# Side-chain replacements in a minibinder against universal stress protein YxiE

The target is universal stress protein YxiE from Marine Group I, modelled with this sequence: MIKKILVGLDGSKNSIRALSNAIQLAKQTHSSIIGLFVVQAFPTDMGLMITLRGERKGKNYKHYVRIAKSMCTKKGVTFLDVIEYGEEGRKIVSFANKNKIDVIVIGSRGMGKLREVFLGSTSNYVVHSSKIPVLIIK

The starting design is a minibinder of 78 residues: MKEEAKKIAEKIKEVFGDDAKLKVYEADGDVIAELENTEETIEKLLKIAKEVLKEYDSYDATLILEGKTVTAYFLSKN

Here is the predicted structure of the unmutated complex.
């Protein structure tokens, strides 16, 4: 039974497409969606250092959450936003395990088979590392 | 090839055996299934994926949706 869907959000067109598909699945299965936004950062002796990419994404977090909430509300789907800091693929997998997620949904524009043609680094990590089914939206 | 792969393929064929668009491939312990991208197909494939991941810790399970096609990849970690 599918009740909790995790969607990786990064503000890209790929992540919005992933959210659209997750909403369709959530309606079909009467599930809720958790949108996980990961600000890219790495640990140092002084604490977490946010990358330039993470800084850009973080500035737009509130905007993307508002858009995601609107998309879910229009379809009657329950949505909860979460922000975390770190390496995106690792945070997606760890969050999914800790929160009893039934399906991980992420977007990708990779080509070909998983073993021979590469997804993006985040998608590839999640597919390889997850004990939870992964739904990739191309 | 691997006995686990054969059992996964059989599970897929049991669920979708009458579907004319079903294509199942086995290679090197992996199982790949192609079907039409419909709400029913995706839900059934996700159910199979959850069962496979519960039963076999040597596999991952990924569905890729692209256009009118959904492809399920059950890839052996060995």
């Amino acid at each position: 039974m599918i009740k909790k869907i995790l969607v990786g959000l990064d503000g890209s067109k790929n992540s919005i497409r992933a959210l659209s598909n997750a909403i369709q699945l959530a309606k079909q299965t009467h599930s809720s969606i958790i949108g996980l936004f990961v600000v890219q950062a790495f640990p140092t002796d002084m604490g977490l250092m946010i990358t330039l990419r993470g800084e850009r994404k973080g500035k737009n977090y509130k905007h993307y959450v508002r858009i995601a909430k609107s998309m879910c509300t229009k379809k009657g789907v329950t949505f909860l936003d979460v922000i975390e800091y770190g390496e995106e693929g690792r945070k997606i997998v760890s969050f999914a395990n800790k929160n009893k997620i039934d399906v991980i949904v992420i977007g990708s524009r990779g080509m070909g088979k998983l073993r021979e043609v590469f997804l993006g680094s985040t998608s590839n990590y999640v597919v390889h590392s997850s004990k939870i089914p992964v739904l990739i939206i191309k | 090839m691997k006995e686990e792969a054969k059992k996964i393929a059989e599970k897929i064929k049991e669920v979708f055996g009458d579907d004319a668009k079903l294509k199942v491939y086995e290679a090197d312990g992996d199982v790949i299934a192609e079907l039409e991208n419909t709400e029913e197909t995706i839900e059934k494939l996700l159910k199979i994926a959850k069962e496979v991941l519960k039963e076999y810790d040597s596999y991952d399970a990924t569905l890729i949706l692209e256009g009118k096609t959904v492809t399920a990849y059950f890839l052996s970690k060995n």

The site centres on the target strand running from Val134 to Ile137, which pairs with the binder's third strand through backbone hydrogen bonds. Alongside it, the binder's second helix covers a nonpolar surface formed by target Ile2, Leu25, Val103 and Pro133. Target Gln28 meets the start of that helix and target Lys131 the loop after it, while the binder's sheet reaches target Leu114 and Arg115.

Every structure and effect described here is predicted, and none is measured. Each candidate is built on, and compared with, the best design so far, called the baseline.

## E43M and L46E

In the binder's second helix, Glu43 hydrogen-bonds to target Gln28 and touches Thr29, while Leu46 rests against target Ile2, Leu25 and Val103. On this prediction, E43M with L46E would make binding much weaker. No reliable complex emerges. Burying a carboxylate among nonpolar side chains is a likely cause, although the replacements are not separated.

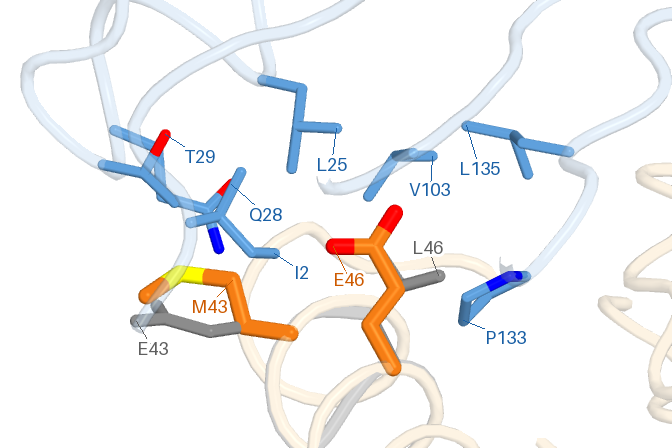
L46E and E43M, overlaid on the baseline pose near target Ile2, Leu25, Gln28 and Val103, with old side chains gray, new ones orange and target residues blue. The close-ups each come from a single predicted structure, whose polar contacts are dashed; only those that persist from model to model count as bonds in the text.

## L53M and K77N

Binder Leu53, late in the same helix, contacts target Ile132 and Pro133, and binder Lys77 lies near the like charge of target Lys131. Predicted binding after L53M and K77N is reduced. Met53 keeps leucine's partners and adds target Lys131, Asn77 has no lasting contact, and binder Ile64 shifts from target Leu114 to Val117. These contacts do not readily explain the loss.

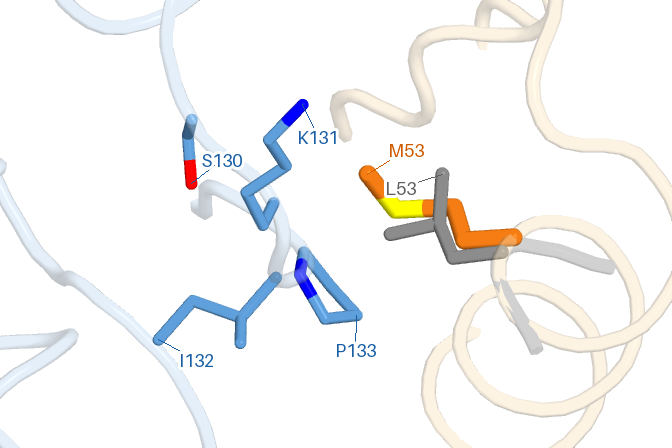
L53M beside target Lys131, Ile132 and Pro133.

## L53Y

This candidate changes only binder Leu53, over target Ile132 and Pro133. Once L53Y is in the sequence, affinity is expected to be far lower. Tyrosine touches both residues and target Lys131, but distant packing against target Leu114 and Arg115 is reduced. The bulky ring may nudge the whole binder out of position.

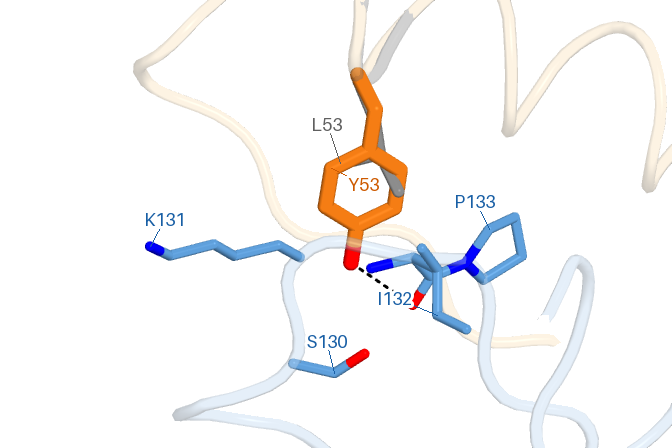
L53Y with the target loop from Ser130 to Pro133.

## L63Y and E66D

In the pairing strand, binder Leu63 makes backbone hydrogen bonds with target Val134 and Ile136 and leans on Leu135. Binder Glu66 touches target Lys138. The model suggests that L63Y with E66D would weaken binding greatly. The binder cannot be placed with confidence. Tyrosine may crowd the junction of the strands, though the shorter aspartate could contribute.

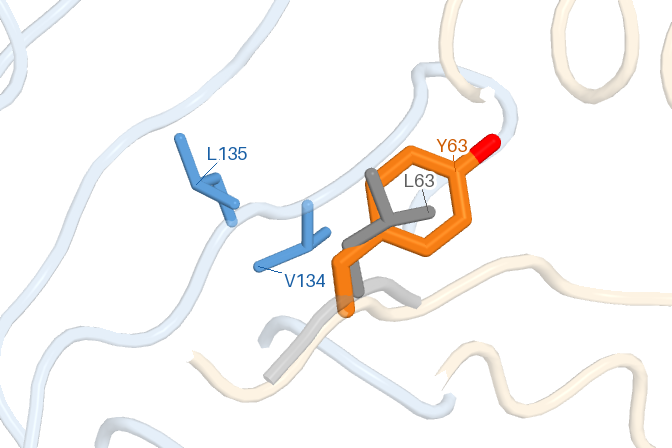
L63Y beside target Val134 and Leu135.

## E43A and L63M

Binder Glu43 engages target Gln28 and Thr29, and binder Leu63 meets target Leu135. With E43A and L63M, computed binding is reduced. Ala43 loses its hold on the target, while Met63 preserves the backbone pairing but not the Leu135 contact. Either loss could account for the result.

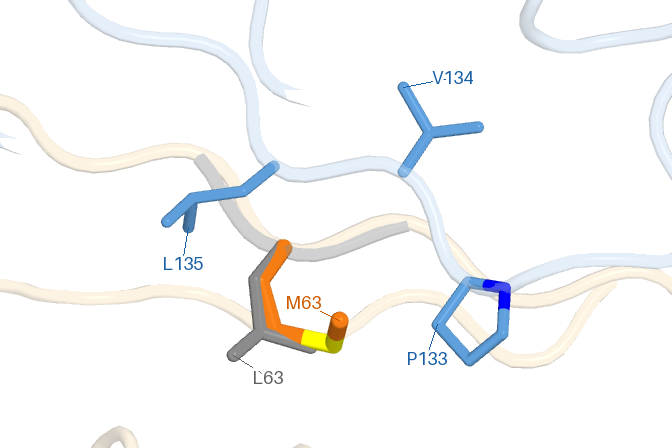
L63M near target Pro133, Val134 and Leu135.

## D57N and A61T

Both binder residues hydrogen-bond through their backbones, loop residue Asp57 to target Lys131 and strand residue Ala61 to target Val134. Once D57N and A61T are present, modelled affinity is much lower. No dependable arrangement is found. A branched threonine might disturb the start of the paired strand, or the loop might miss its negative charge.

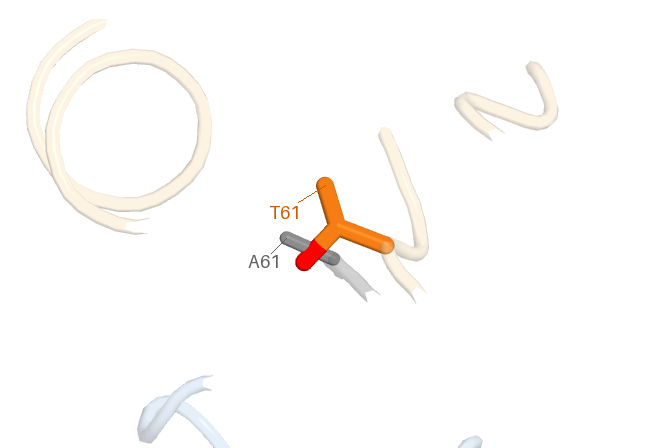
A61T, with no target residue close enough to be drawn.

## L63K

Binder Leu63, next to target Leu135 in the strand pairing, is now replaced alone. L63K would, by this prediction, make binding far weaker. The complex has no well-defined pose, plausibly because a charged amine is costly to strip of water in this nonpolar seam.

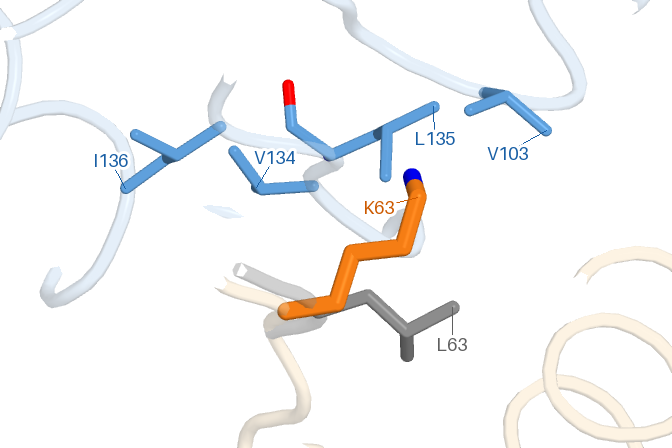
L63K overlaid on the baseline pose near target Val103, Val134, Leu135 and Ile136.

## K47E and D57E

Binder Lys47, in the second helix, has no persistent target contact, and binder Asp57 bonds through its backbone to target Lys131. Predicted binding after K47E and D57E is improved, and this candidate replaces the starting design as the baseline.

Glu47 hydrogen-bonds to the backbone of target Met1, and Glu57 retains the Lys131 bond. Target Arg115 also gains a salt bridge with binder Asp28 and packing from binder Tyr25 and Ile32. An acid probably suits the target's amino terminus better than lysine does, but neither replacement can take sole credit.

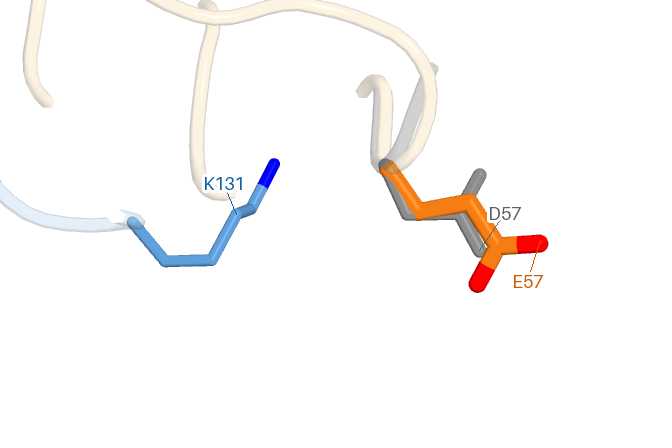
D57E beside target Lys131.

## D28E and L53S

Binder loop residue Asp28 now pairs with target Arg115, and binder Leu53 spans target Lys131 to Pro133. With D28E and L53S in place, affinity is expected to be lower. Glu28 keeps the salt bridge, whereas Ser53 trades packing for a hydrogen bond to the Lys131 backbone. That may be poor compensation, and contacts with target Gln28, Val134 and Lys138 are also lost elsewhere.

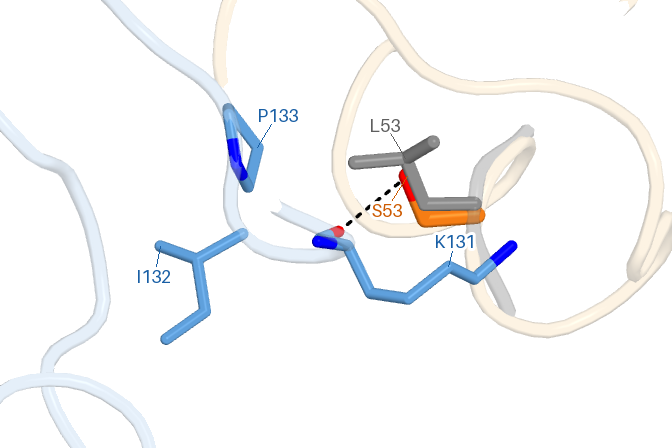
L53S against target Lys131, Ile132 and Pro133.

## Y25D and T62I

Tyr25, in the binder's first strand, lies against target Arg115. Binder Thr62, in the pairing strand, touches target Leu114, Val127, Val134 and Ile136. As modelled, Y25D with T62I would make binding much weaker. Asp25 finds no steady partner, and Ile62 retains only Val127 and Ile136. Isoleucine may be too large here despite its nonpolar surroundings, though the change at position 25 could also matter.

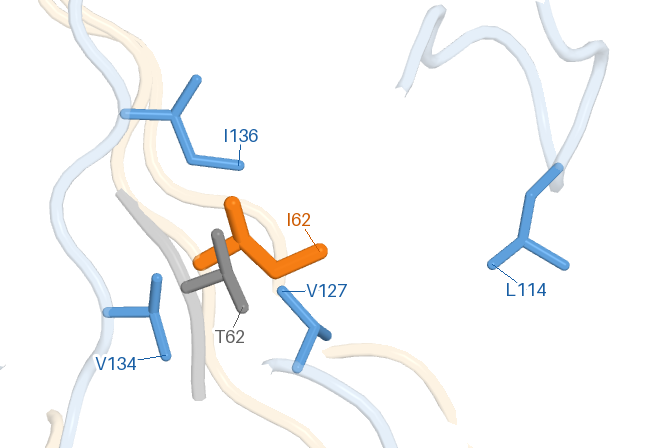
T62I among target Leu114, Val127, Val134 and Ile136.

## Y25H and D28F

Binder Tyr25 and Asp28 both engage target Arg115, by packing and by charge respectively. Binding after Y25H and D28F is predicted to decline. His25 makes no stable contact, and Phe28 lies against the arginine without a salt bridge. The ring may be an inadequate substitute for a complementary charge.

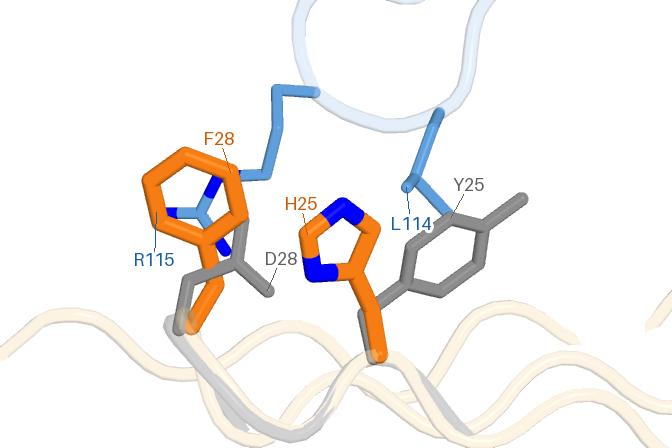
D28F and Y25H near target Leu114 and Arg115.

## I64P and L65M

Binder Ile64 touches target Leu114 and Lys138. Its neighbour Leu65 contacts target Leu135 and Ile137 and pairs with the backbone of Ile136 and Lys138. Once I64P and L65M are introduced, computed affinity is far lower. No trustworthy pose remains. Proline lacks an amide hydrogen and tends to distort strands, making it the likelier cause, although it is not tested alone.

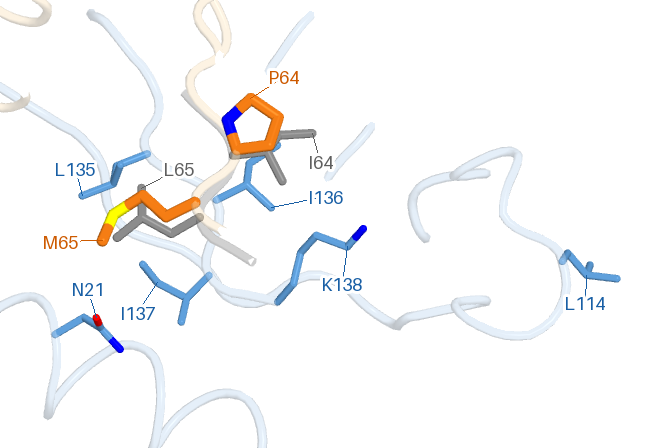
I64P and L65M alongside target Leu114 and Leu135 to Lys138.

## D28W

Binder Asp28, a salt-bridge partner of target Arg115, is the only residue changed. On this prediction, D28W would weaken binding. Tryptophan does not settle against the target, and binder Tyr25 and Ile32 also lose Arg115. In this baseline, the acid may help hold the arginine against the binder's sheet.

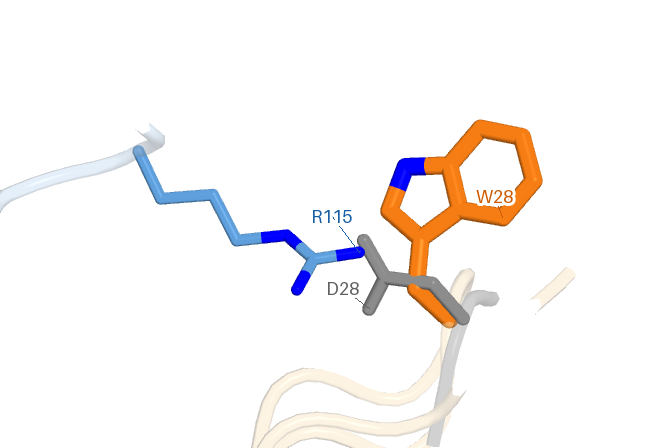
D28W with target Arg115.

## E39P and T62A

Binder Glu39, early in the second helix, bonds through its backbone to target Gln28, and binder Thr62 sits among target Leu114, Val127, Val134 and Ile136. Modelled binding after E39P and T62A is improved, and both pass into the baseline.

Pro39 rests against Gln28, Ala62 touches only Val127, and binder Ile42 reaches target Leu135, while some packing against target Arg115 and Ile132 disappears. Proline is often comfortable in the first turn of a helix, and alanine may let the strands settle together without burying a hydroxyl. Their separate contributions are unknown.

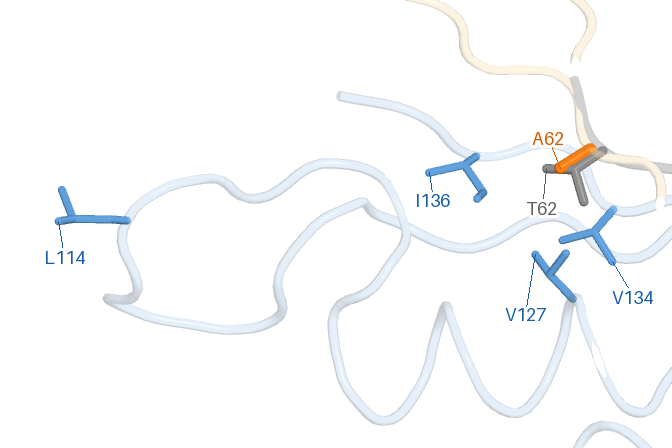
T62A with target Leu114, Val127, Val134 and Ile136.

## E43Y and E66F

Binder Glu43 hydrogen-bonds to target Gln28 and touches Thr29, while binder Glu66 lies along target Lys138. With E43Y and E66F in the sequence, affinity is expected to fall. Tyr43 adds contact with target Ile2 and Phe66 with target Met111, but the Gln28 hydrogen bond is gone. The extra packing apparently fails to repay the loss of polar and charge complementarity.

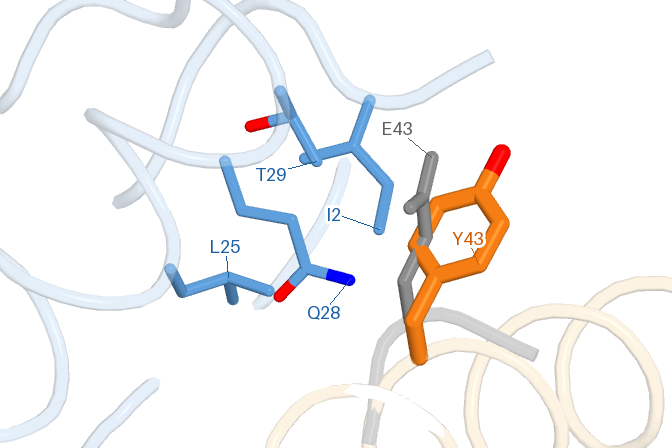
E43Y near target Ile2, Leu25, Gln28 and Thr29.

## L53F and I64R

In this baseline, binder Leu53 contacts target Lys131 and Pro133, and binder Ile64 contacts target Ile136 and Lys138. The calculation indicates that L53F with I64R would make binding far weaker. The binder's placement becomes uncertain. Phenylalanine may crowd the target loop, and arginine may be repelled by Lys138.

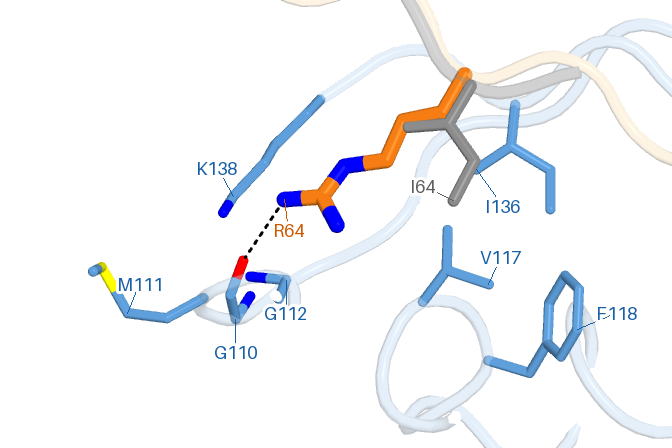
I64R near target Met111, Val117, Ile136 and Lys138.

## L53V

Binder Leu53, against target Lys131 and Pro133, is replaced on its own. Predicted binding after L53V is sharply reduced. Valine keeps Lys131 but loses Pro133. Its shorter reach and poorer fit to a helix are likely reasons, suggesting that nonpolar character alone is not enough here.

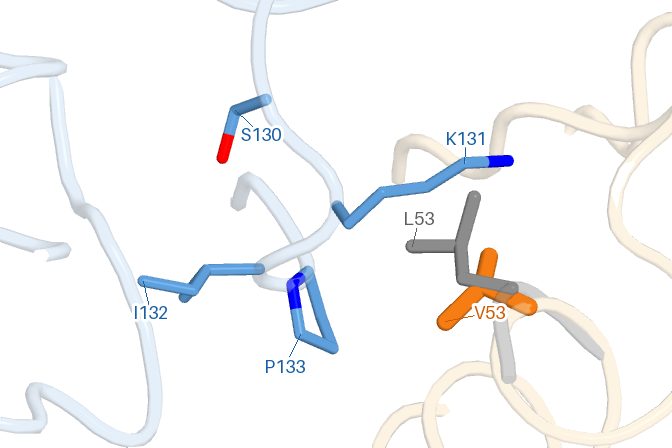
L53V beside target Ser130 to Pro133.

## Y25K

Binder Tyr25 no longer has a steady target contact in the baseline. Once Y25K is in the sequence, affinity is predicted to be higher, and the replacement is kept. Lys25 only grazes target Glu116. Attraction between their charges is plausible, but so faint a contact does not establish the cause.

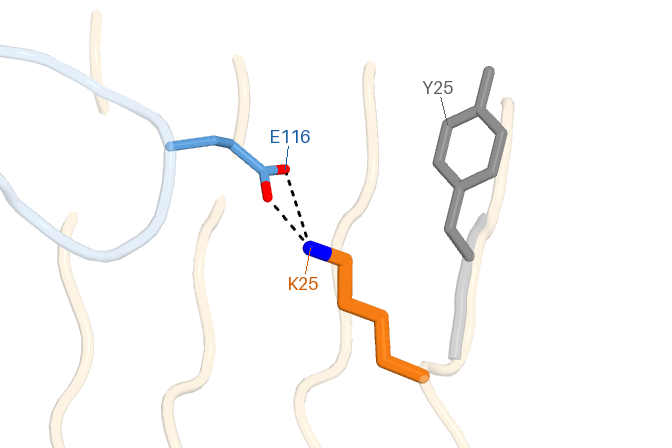
Y25K near target Glu116, with the previous binder overlaid on the new pose.

## The resulting design

The best design carries Y25K, E39P, K47E, D57E and T62A. It is predicted to bind far better than the start, through a confidently modelled interface.

Its sequence is: MKEEAKKIAEKIKEVFGDDAKLKVKEADGDVIAELENTPETIEKLLEIAKEVLKEYESYDAALILEGKTVTAYFLSKN

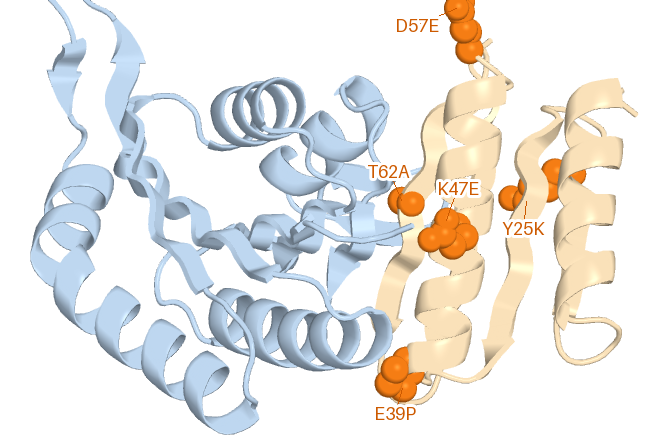
The whole final complex, with the target pale blue, the binder pale orange and side chains that differ from the start as orange spheres.

## What this target wants from a binder

The predictions favor an undistorted binder strand paired with target Val134 to Lys138, with leucines at 63 and 65 and isoleucine at 64. On the binder's helix, they favor Leu46 over target Ile2, Leu25 and Val103, and Leu53 against target Pro133. Every candidate that replaces Leu53 or Leu63 fares worse. A small alanine at binder position 62 is favored in combination with proline at 39.

Around this core, the models prefer polar partners: binder Glu43 for target Gln28, and binder Glu47, introduced together with Glu57, for target Met1. Lysine is preferred to tyrosine at binder position 25. Aspartate is preferred to tryptophan at 28, although its salt bridge does not persist in the final model. Salt bridges from binder Asp30 to target Arg115 and from binder Lys50 to target Asp102 appear in both the starting and final designs, but are untested by replacement.

The predictions argue against charges in the nonpolar core, proline within the paired strand, and aromatic rings in place of the core leucines or the peripheral acids. Several of these warnings rest on paired replacements, but together they suggest that matching size and polarity matters more here than touching more of the target.